# Designing a minibinder against the sheet edge of an Aquimarina DUF1064 protein

A tyrosine marks this site, sitting on an exposed β-strand with a helix alongside. The target is a DUF1064 domain-containing protein from Aquimarina, possibly just one domain of it, and the binder has 86 residues. All structures and binding changes here come from computation, with nothing measured at the bench.

Target sequence: MREDFALHYADRRAKERGYDAYRIVYREFVIPAMGSLKFQAYNELWLVTHIDWGLMVKSDYGRYDHWYTKEIRENAHEHGDRIEIVNTRKYQRKIRFLQVILKTNTDDGSKT

Starting binder: MVEVDIIISPRERTLRIRIRLPDGSYLRFYLRFPRPPFDGDDDGNAAVKVIVAILRAVRKAGSSPYARELLLRRLRRLLRRFREAA

A model of the two together, with the target as the first chain:
Amino acid sequence: MREDFALHYADRRAKERGYDAYRIVYREFVIPAMGSLKFQAYNELWLVTHIDWGLMVKSDYGRYDHWYTKEIRENAHEHGDRIEIVNTRKYQRKIRFLQVILKTNTDDGSKT
Amino acid sequence: MVEVDIIISPRERTLRIRIRLPDGSYLRFYLRFPRPPFDGDDDGNAAVKVIVAILRAVRKAGSSPYARELLLRRLRRLLRRFREAA
């Protein structure tokens, strides 16, 4: 998903859920050769904006890779809840996403 | 590892941006828009344009040994043009 589309998508989703503020964190991960990374992303939206060939994303929202998702589903780039990123290659691979955090009512400690 | 953290407050028309550089230092910016940043004006979506430009600058600078200086130069130019265009 292009970053400009992902930003518009995030804002639409925040508005749909009635949030008056939200947080976007740009994430870039390097997945070790033949390794994996796991995340828990409850109450968040993870939008894939770049994925190196040979990576597979598995989440409670579905699977995204070049072989299985050849037929495009509309929200194939959106992931959440339990997320695993698997590298099937013998060298490190990179993934980038926008982590959308819809609950931002936790300000810094100085909001009195 | 380069991280960009953005708090978006559409009703207040503000962005709060924090960039963590590979050396562990931070850059912080506060932007206020004259109009709601994600209002349905396709040509006037200044917040999306600013964020995309910041992410592009961060990715380009993060591969350089001069990343801090390059990023500061690019962001100052970007933020000046944003204020002039807004």

The binder's first strand pairs with the target's Y22, I24 and that tyrosine, Y26. The binder's helix lies against the target's E3, D4, L7 and H8. Each step mutates the running best, and mutations carry forward only when the variant replaces it.

## The loop after the first strand

Step 1 is P10K+Y30R. Binder P10 only grazes the target's D11 and D20 to Y22, and binder Y30 has no consistent target contact. The pair is predicted to boost binding and becomes the running best. K10 forms a salt bridge with target D11, rests against target D20 and makes a backbone hydrogen bond to it, while R30 stays out of contact. Lysine supplies a positive charge and the backbone NH that proline lacks, so it is the likelier contributor, though it is not tested alone.

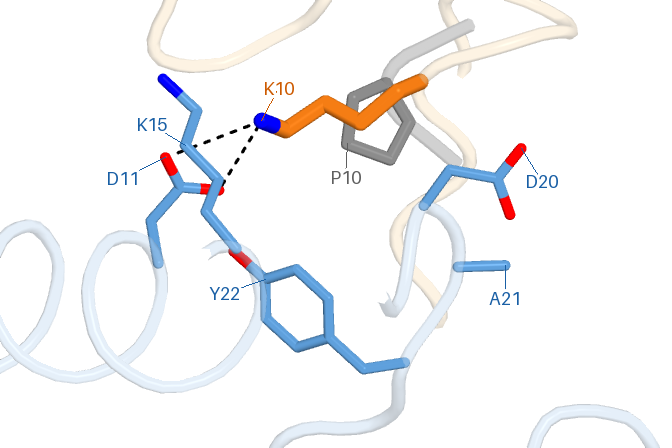
P10K, with the old side chain in gray, the new one in orange and target residues, including D11 and D20, in blue. Dashes in these pictures mark polar contacts in a single prediction; the discussion ignores those that don't recur across predictions.

Step 2, K10E+R59Q, changes that lysine and binder R59, which forms a salt bridge with target E3 and lies against target Y26 and R96. Predicted affinity decreases sharply. E10 keeps the backbone bond and pairs with target K15, while Q59 hydrogen bonds to target E3 and Y26. These contacts apparently cannot replace the salt bridges to target D11 and E3.

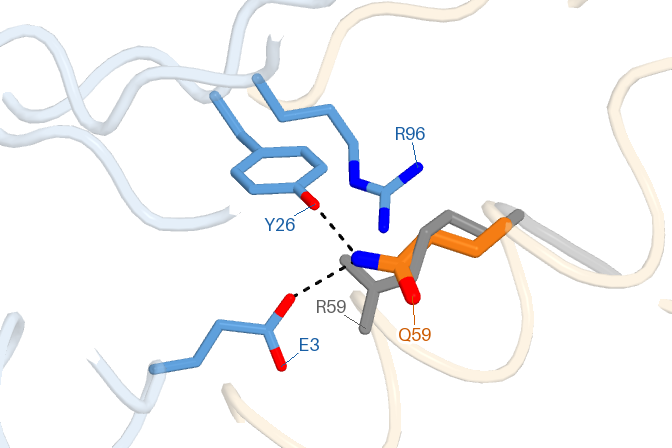
R59Q beside target E3, Y26 and R96.

## Along the paired strands

In step 3, V4A+S9I, binder V4 starts out backbone-bonded to target Y26 and packed against it, and binder S9 brushes target D20 and A21. The variant scores about level with the running best, which stays. A4 keeps the backbone bond, binder V58 picks up contact with Y26, and I9 remains peripheral. The valine side chain seems dispensable.

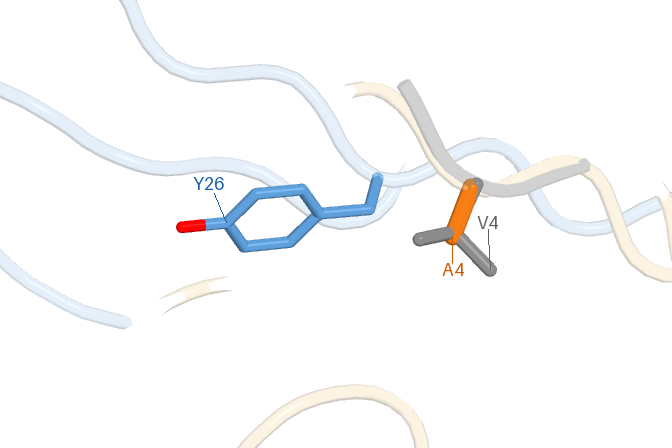
V4A next to target Y26.

Step 4 brings D5P+F38Y. Binder D5 forms a salt bridge with target R23, and binder F38, in a loop, leans on target L7 and D11. The predicted effect is strongly negative, and no reliable pose emerges. Proline removes the charge and fits poorly in a β-strand, so it may disrupt the pairing, although the tyrosine could also contribute.

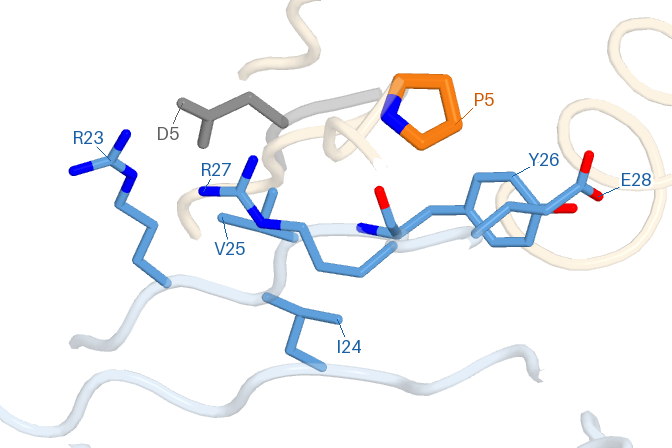
D5P, with the variant laid onto the earlier pose beside target R23 to E28.

Step 5, I8A+K10A, replaces binder I8, which packs against target Y22 and I24, and K10, the partner of target D11 and D20. Predicted affinity is much lower. A8 retains its backbone bond and packing with Y22 but no longer reaches I24, and A10 hardly meets D20. Lost hydrophobic contact and lost loop interactions are both plausible causes.

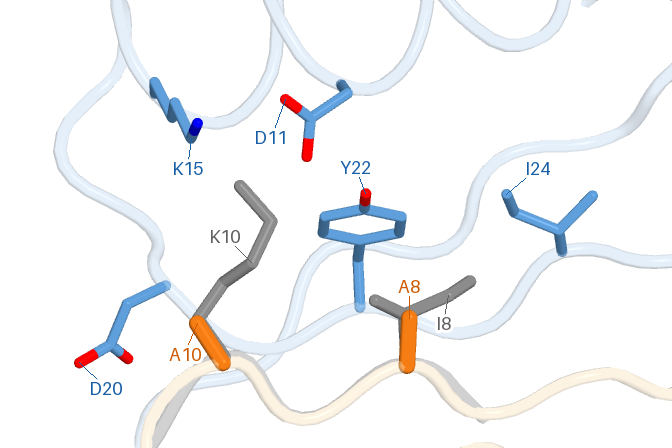
I8A+K10A among target D11, D20, Y22 and I24.

Step 6 tries I6V+I7A. Binder I6 makes a backbone hydrogen bond with target I24, while I7 only skims target Y22 and R23. Predicted affinity is essentially unchanged. V6 preserves the bond, probably because valine is also hydrophobic and suits a strand, and A7 gives up little contact.

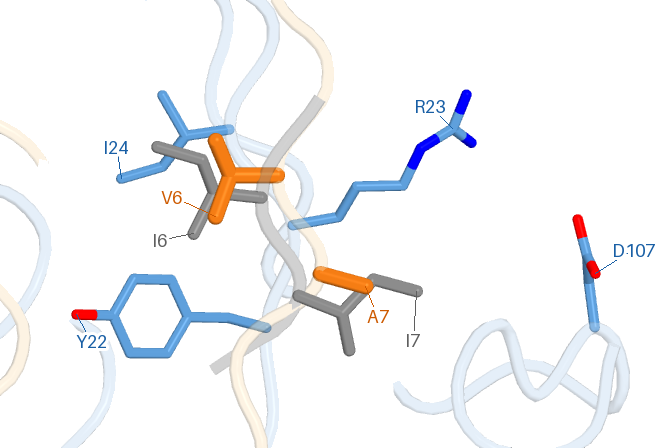
I6V+I7A opposite target Y22, R23 and I24.

Step 7, D5E+F38H, returns to the binder residues touching target R23 and target L7 and D11, respectively. The predicted effect is about neutral. E5 maintains the salt bridge, while H38 has no lasting target contact. This suggests that either acid serves at position 5 and that the phenylalanine's packing is optional.

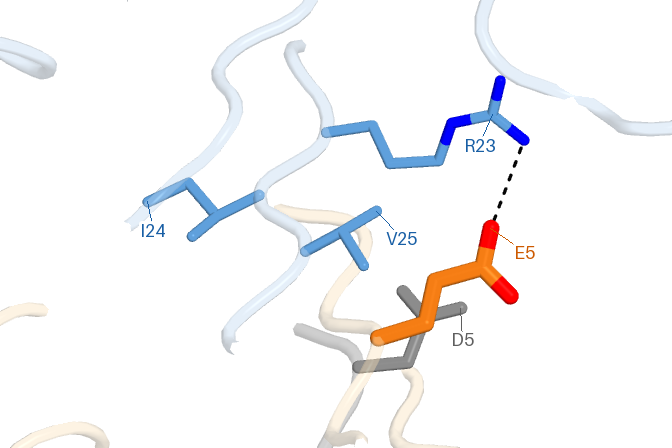
D5E near target R23, I24 and V25.

## The helix and the strand beside it

Step 8 combines I6R+V52F, at the binder residue paired with target I24 and a helix residue resting on target D4. The variant scores far below the running best and has no dependable pose. Both side chains grow, and arginine brings a charge toward the hydrophobic L7 and I24 of the target, so crowding or charge burial may be responsible.

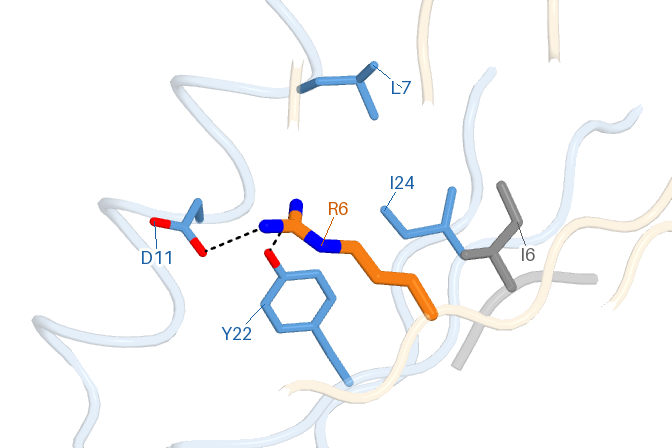
I6R with target L7, D11, Y22 and I24.

Step 9 is I51M+V52P, where the original binder residues contact target L7 and D4, respectively. It is predicted to diminish binding greatly. M51 reaches target L7 and I24, P52 touches L7 instead of D4, and binder I8 loses its packing on I24. Proline may distort the helix, and methionine may displace I8.

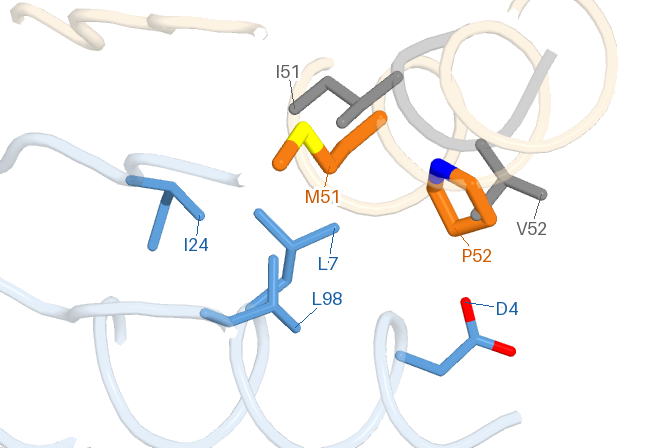
I51M+V52P facing target D4, L7 and I24.

For step 10, V4L+R11W, the starting contacts are binder V4 against target Y26 and a salt bridge from binder R11 to target D20. Predicted affinity decreases. L4 keeps only its backbone bond, W11 lies on D20 without a charge to pair, and binder K10 loses its bridge to target D11. Since alanine at position 4 also gives up the Y26 packing without evident cost, the loop is the likelier cause.

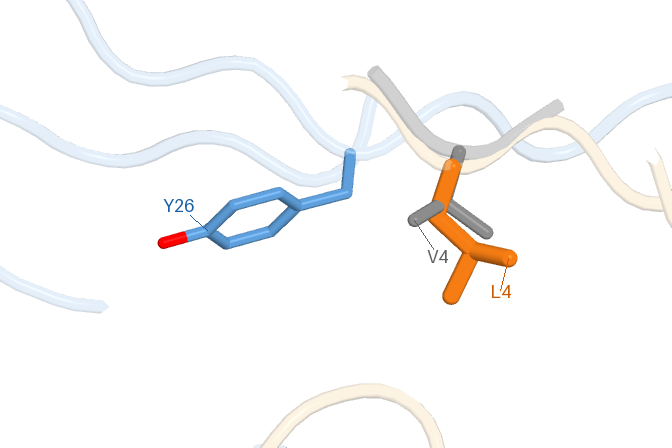
V4L alongside target Y26.

Step 11, V52A+R59Y, alters the binder's contact with target D4 and the arginine spanning target E3, Y26 and R96. The predicted effect is negative and large. A52 scarcely reaches the target helix, and Y59 retains only packing on R96. As in step 2, the salt bridge to E3 disappears, which may matter alongside the reduced packing at position 52.

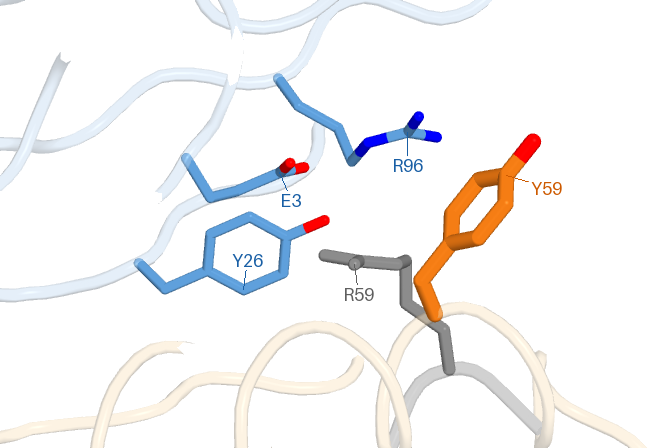
R59Y near target E3, Y26 and R96.

## The rim and the contacts it surrounds

Step 12 makes E3D+F38L. Binder E3 has just a glancing contact with target R27 in the running best, and F38 rests on target L7 and D11. Predicted affinity holds about steady. D3 lies against R27, and L38 loses regular contact while binder V48 gains packing on target L7. That adjustment, also seen in step 7, may help cover for the phenylalanine.

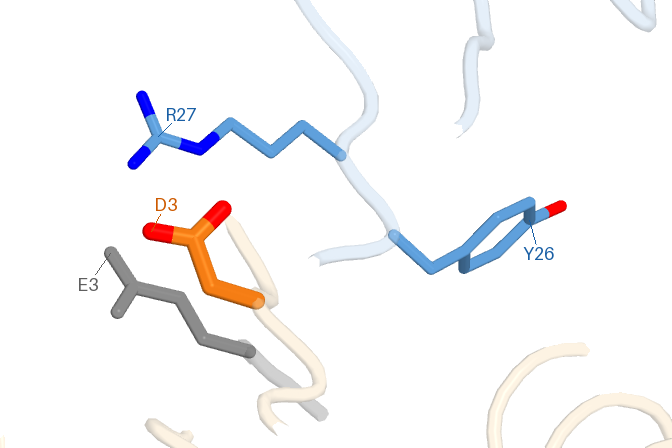
E3D beside target Y26 and R27.

Step 13, F38T+L55H, changes the same loop residue and binder L55, which packs against target E3 and Y26. Predicted affinity is far lower. The pose shifts, T38 makes no stable contact, and H55 keeps both neighbors while adding a hydrogen bond to E3. Because position 38 can lose its contacts harmlessly, a poor fit of the polar histidine is the more likely explanation.

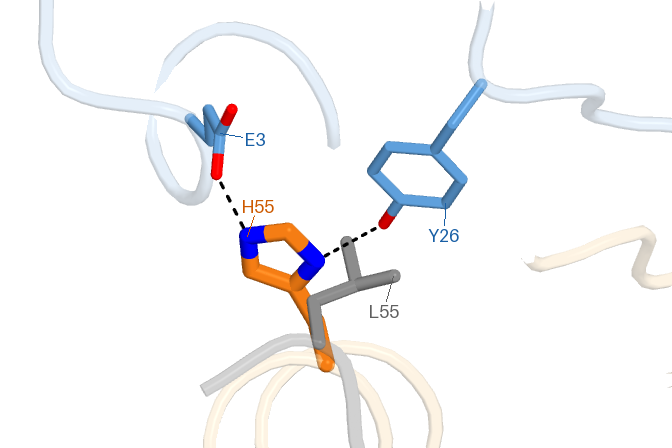
L55H at target E3 and Y26, with the old binder laid onto the new pose.

Step 14 introduces I7V+E12R, at binder positions with marginal contact to target Y22 and R23 and no consistent contact, respectively. The variant scores much the same as the running best and is not kept. V7 touches target R23 and T106, and R12 forms a salt bridge with target D108. These contacts near the target's C-terminus may be too mobile to add much.

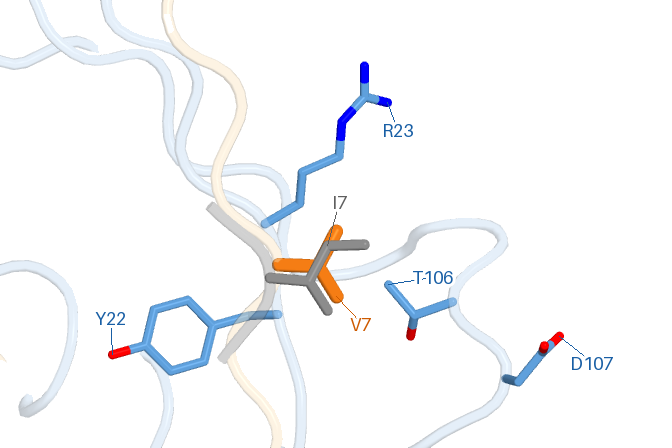
I7V near target Y22, R23, T106 and D107.

In step 15, I6T+V48Q, the outgoing binder residues pair with target I24 and pack against target D4 and H8, respectively. The pair is predicted to diminish binding. T6 adds a hydrogen bond to the backbone of I24, and Q48 makes one to the backbone of target L7, but binder F38 loses its packing. The new bonds may not repay the cost of burying polar groups.

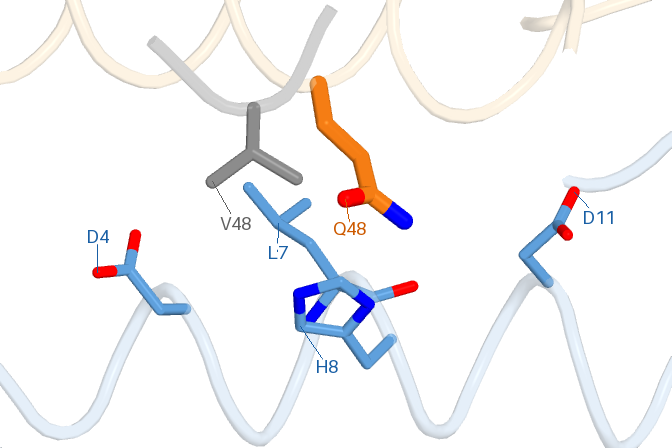
V48Q against target D4, L7, H8 and D11.

Step 16 tests I6E+F38L, again at the binder's contacts with target I24 and with target L7 and D11. Predicted affinity decreases steeply, leaving no trustworthy pose. F38L is tolerated in step 12, which points to the glutamate. Together with step 8, this suggests that position 6 accepts neither charge.

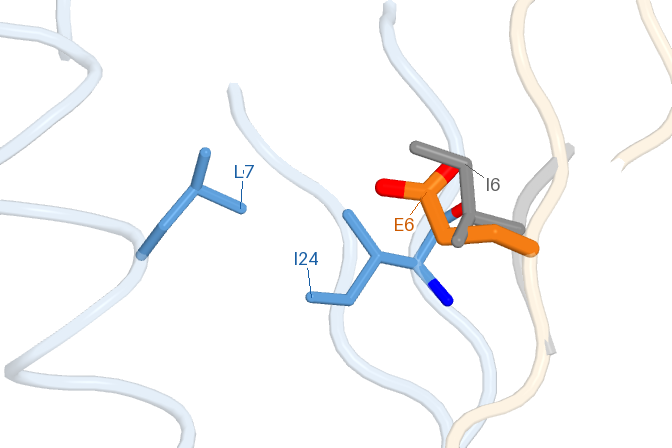
I6E between target L7 and I24.

Step 17, R11E+F38Y, mutates the arginine bridging to target D20 and the phenylalanine on target L7 and D11. It scores far below the running best. Binder E11 now sits near the like-charged D20, and Y38 makes no steady contact. Repulsion is a reasonable explanation, but both variants carrying F38Y fare badly, so the tyrosine cannot be cleared.

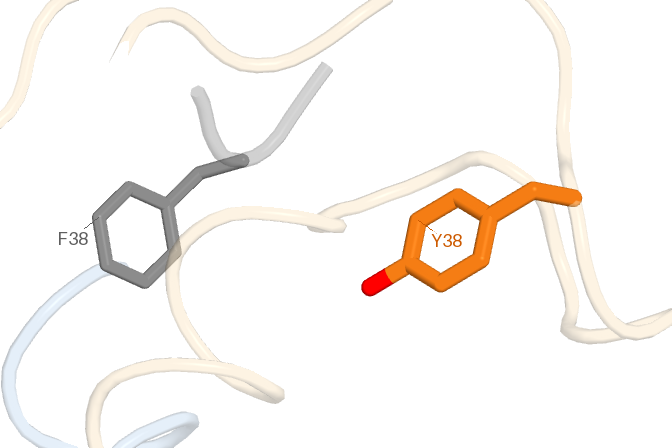
F38Y, with the old binder laid onto the new pose and no target residue close enough to draw.

Step 18 is E3L+L55K. Binder E3 lightly touches target R27, and binder L55 sits against target E3 and Y26. The predicted effect is severely negative, with no convincing pose. Although lysine could in principle pair with target E3, this result and step 13 suggest that position 55 needs hydrophobic packing. Losing the binder's acid near R27 may add to the cost.

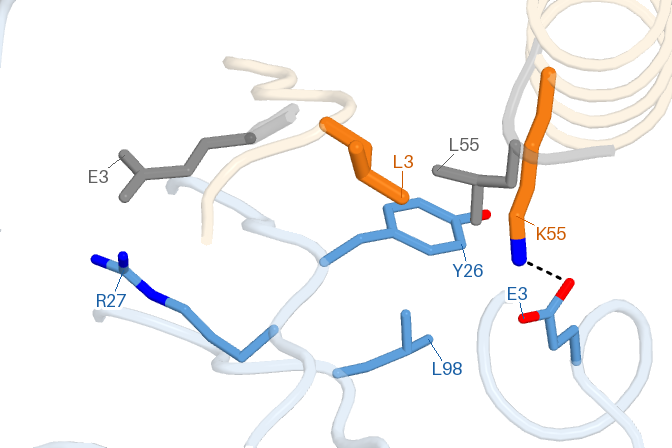
E3L+L55K around target E3, Y26, R27 and L98.

## The binder's N-terminus

Step 19 applies M1N+V2K. Binder M1 makes faint contact with target E28, and V2 has no steady partner. Predicted affinity increases, and the variant becomes the running best. N1 packs against target F29 and hydrogen bonds to the backbone of V30, while K2 forms a backbone bond and a salt bridge with target E28. That backbone bond also appears in steps 7, 9 and 15 without an overall gain, so the other new contacts probably matter, though the mutations' shares are unknown.

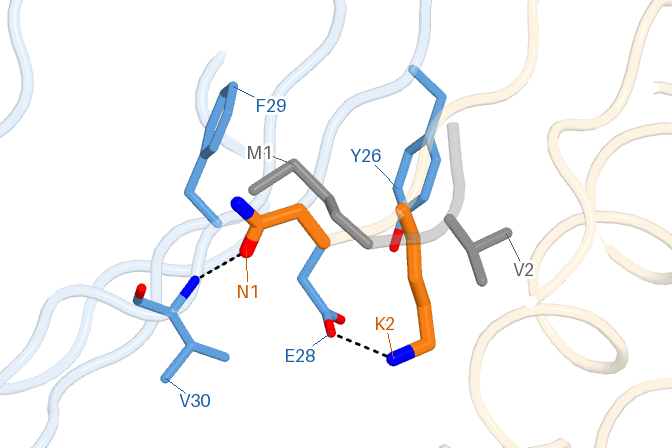
M1N+V2K along target E28, F29 and V30, with the old binder laid onto the new pose.

## What the site asks of a binder

The best design overall carries M1N+V2K+P10K+Y30R. Its predicted affinity is far higher than the starting binder's, and its interface is modelled with confidence.

Final binder: NKEVDIIISKRERTLRIRIRLPDGSYLRFRLRFPRPPFDGDDDGNAAVKVIVAILRAVRKAGSSPYARELLLRRLRRLLRRFREAA

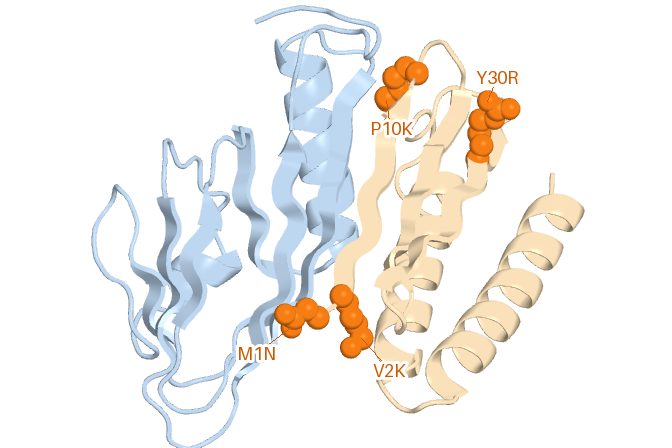
The final complex, with the target in pale blue, the binder in pale orange and side chains that differ from the start as orange spheres.

The predictions favor an unbroken binder strand paired with target Y22, I24, Y26 and E28, with complementary charges along it. That means lysine at binder position 2 for target E28, an acid at 5 for target R23, lysine at 10 for target D11 and arginine at 11 for target D20. Asparagine at position 1 extends the contact to target F29 and V30.

They also favor a close hydrophobic fit between the target's strand and helix: isoleucine or valine at binder position 6, along with binder I8, V48, I51, V52 and L55. Binder R59 finishes this face by pairing with target E3. Binder positions 7, 9 and 12 appear more forgiving, as does 38 for histidine or leucine.

Since the mutations come in pairs, these preferences are inferences. The predictions argue against proline in the paired strand or the helix, charged or polar residues at binder positions 6 and 55, resizing V52, and removing the positive charges at 10, 11 and 59.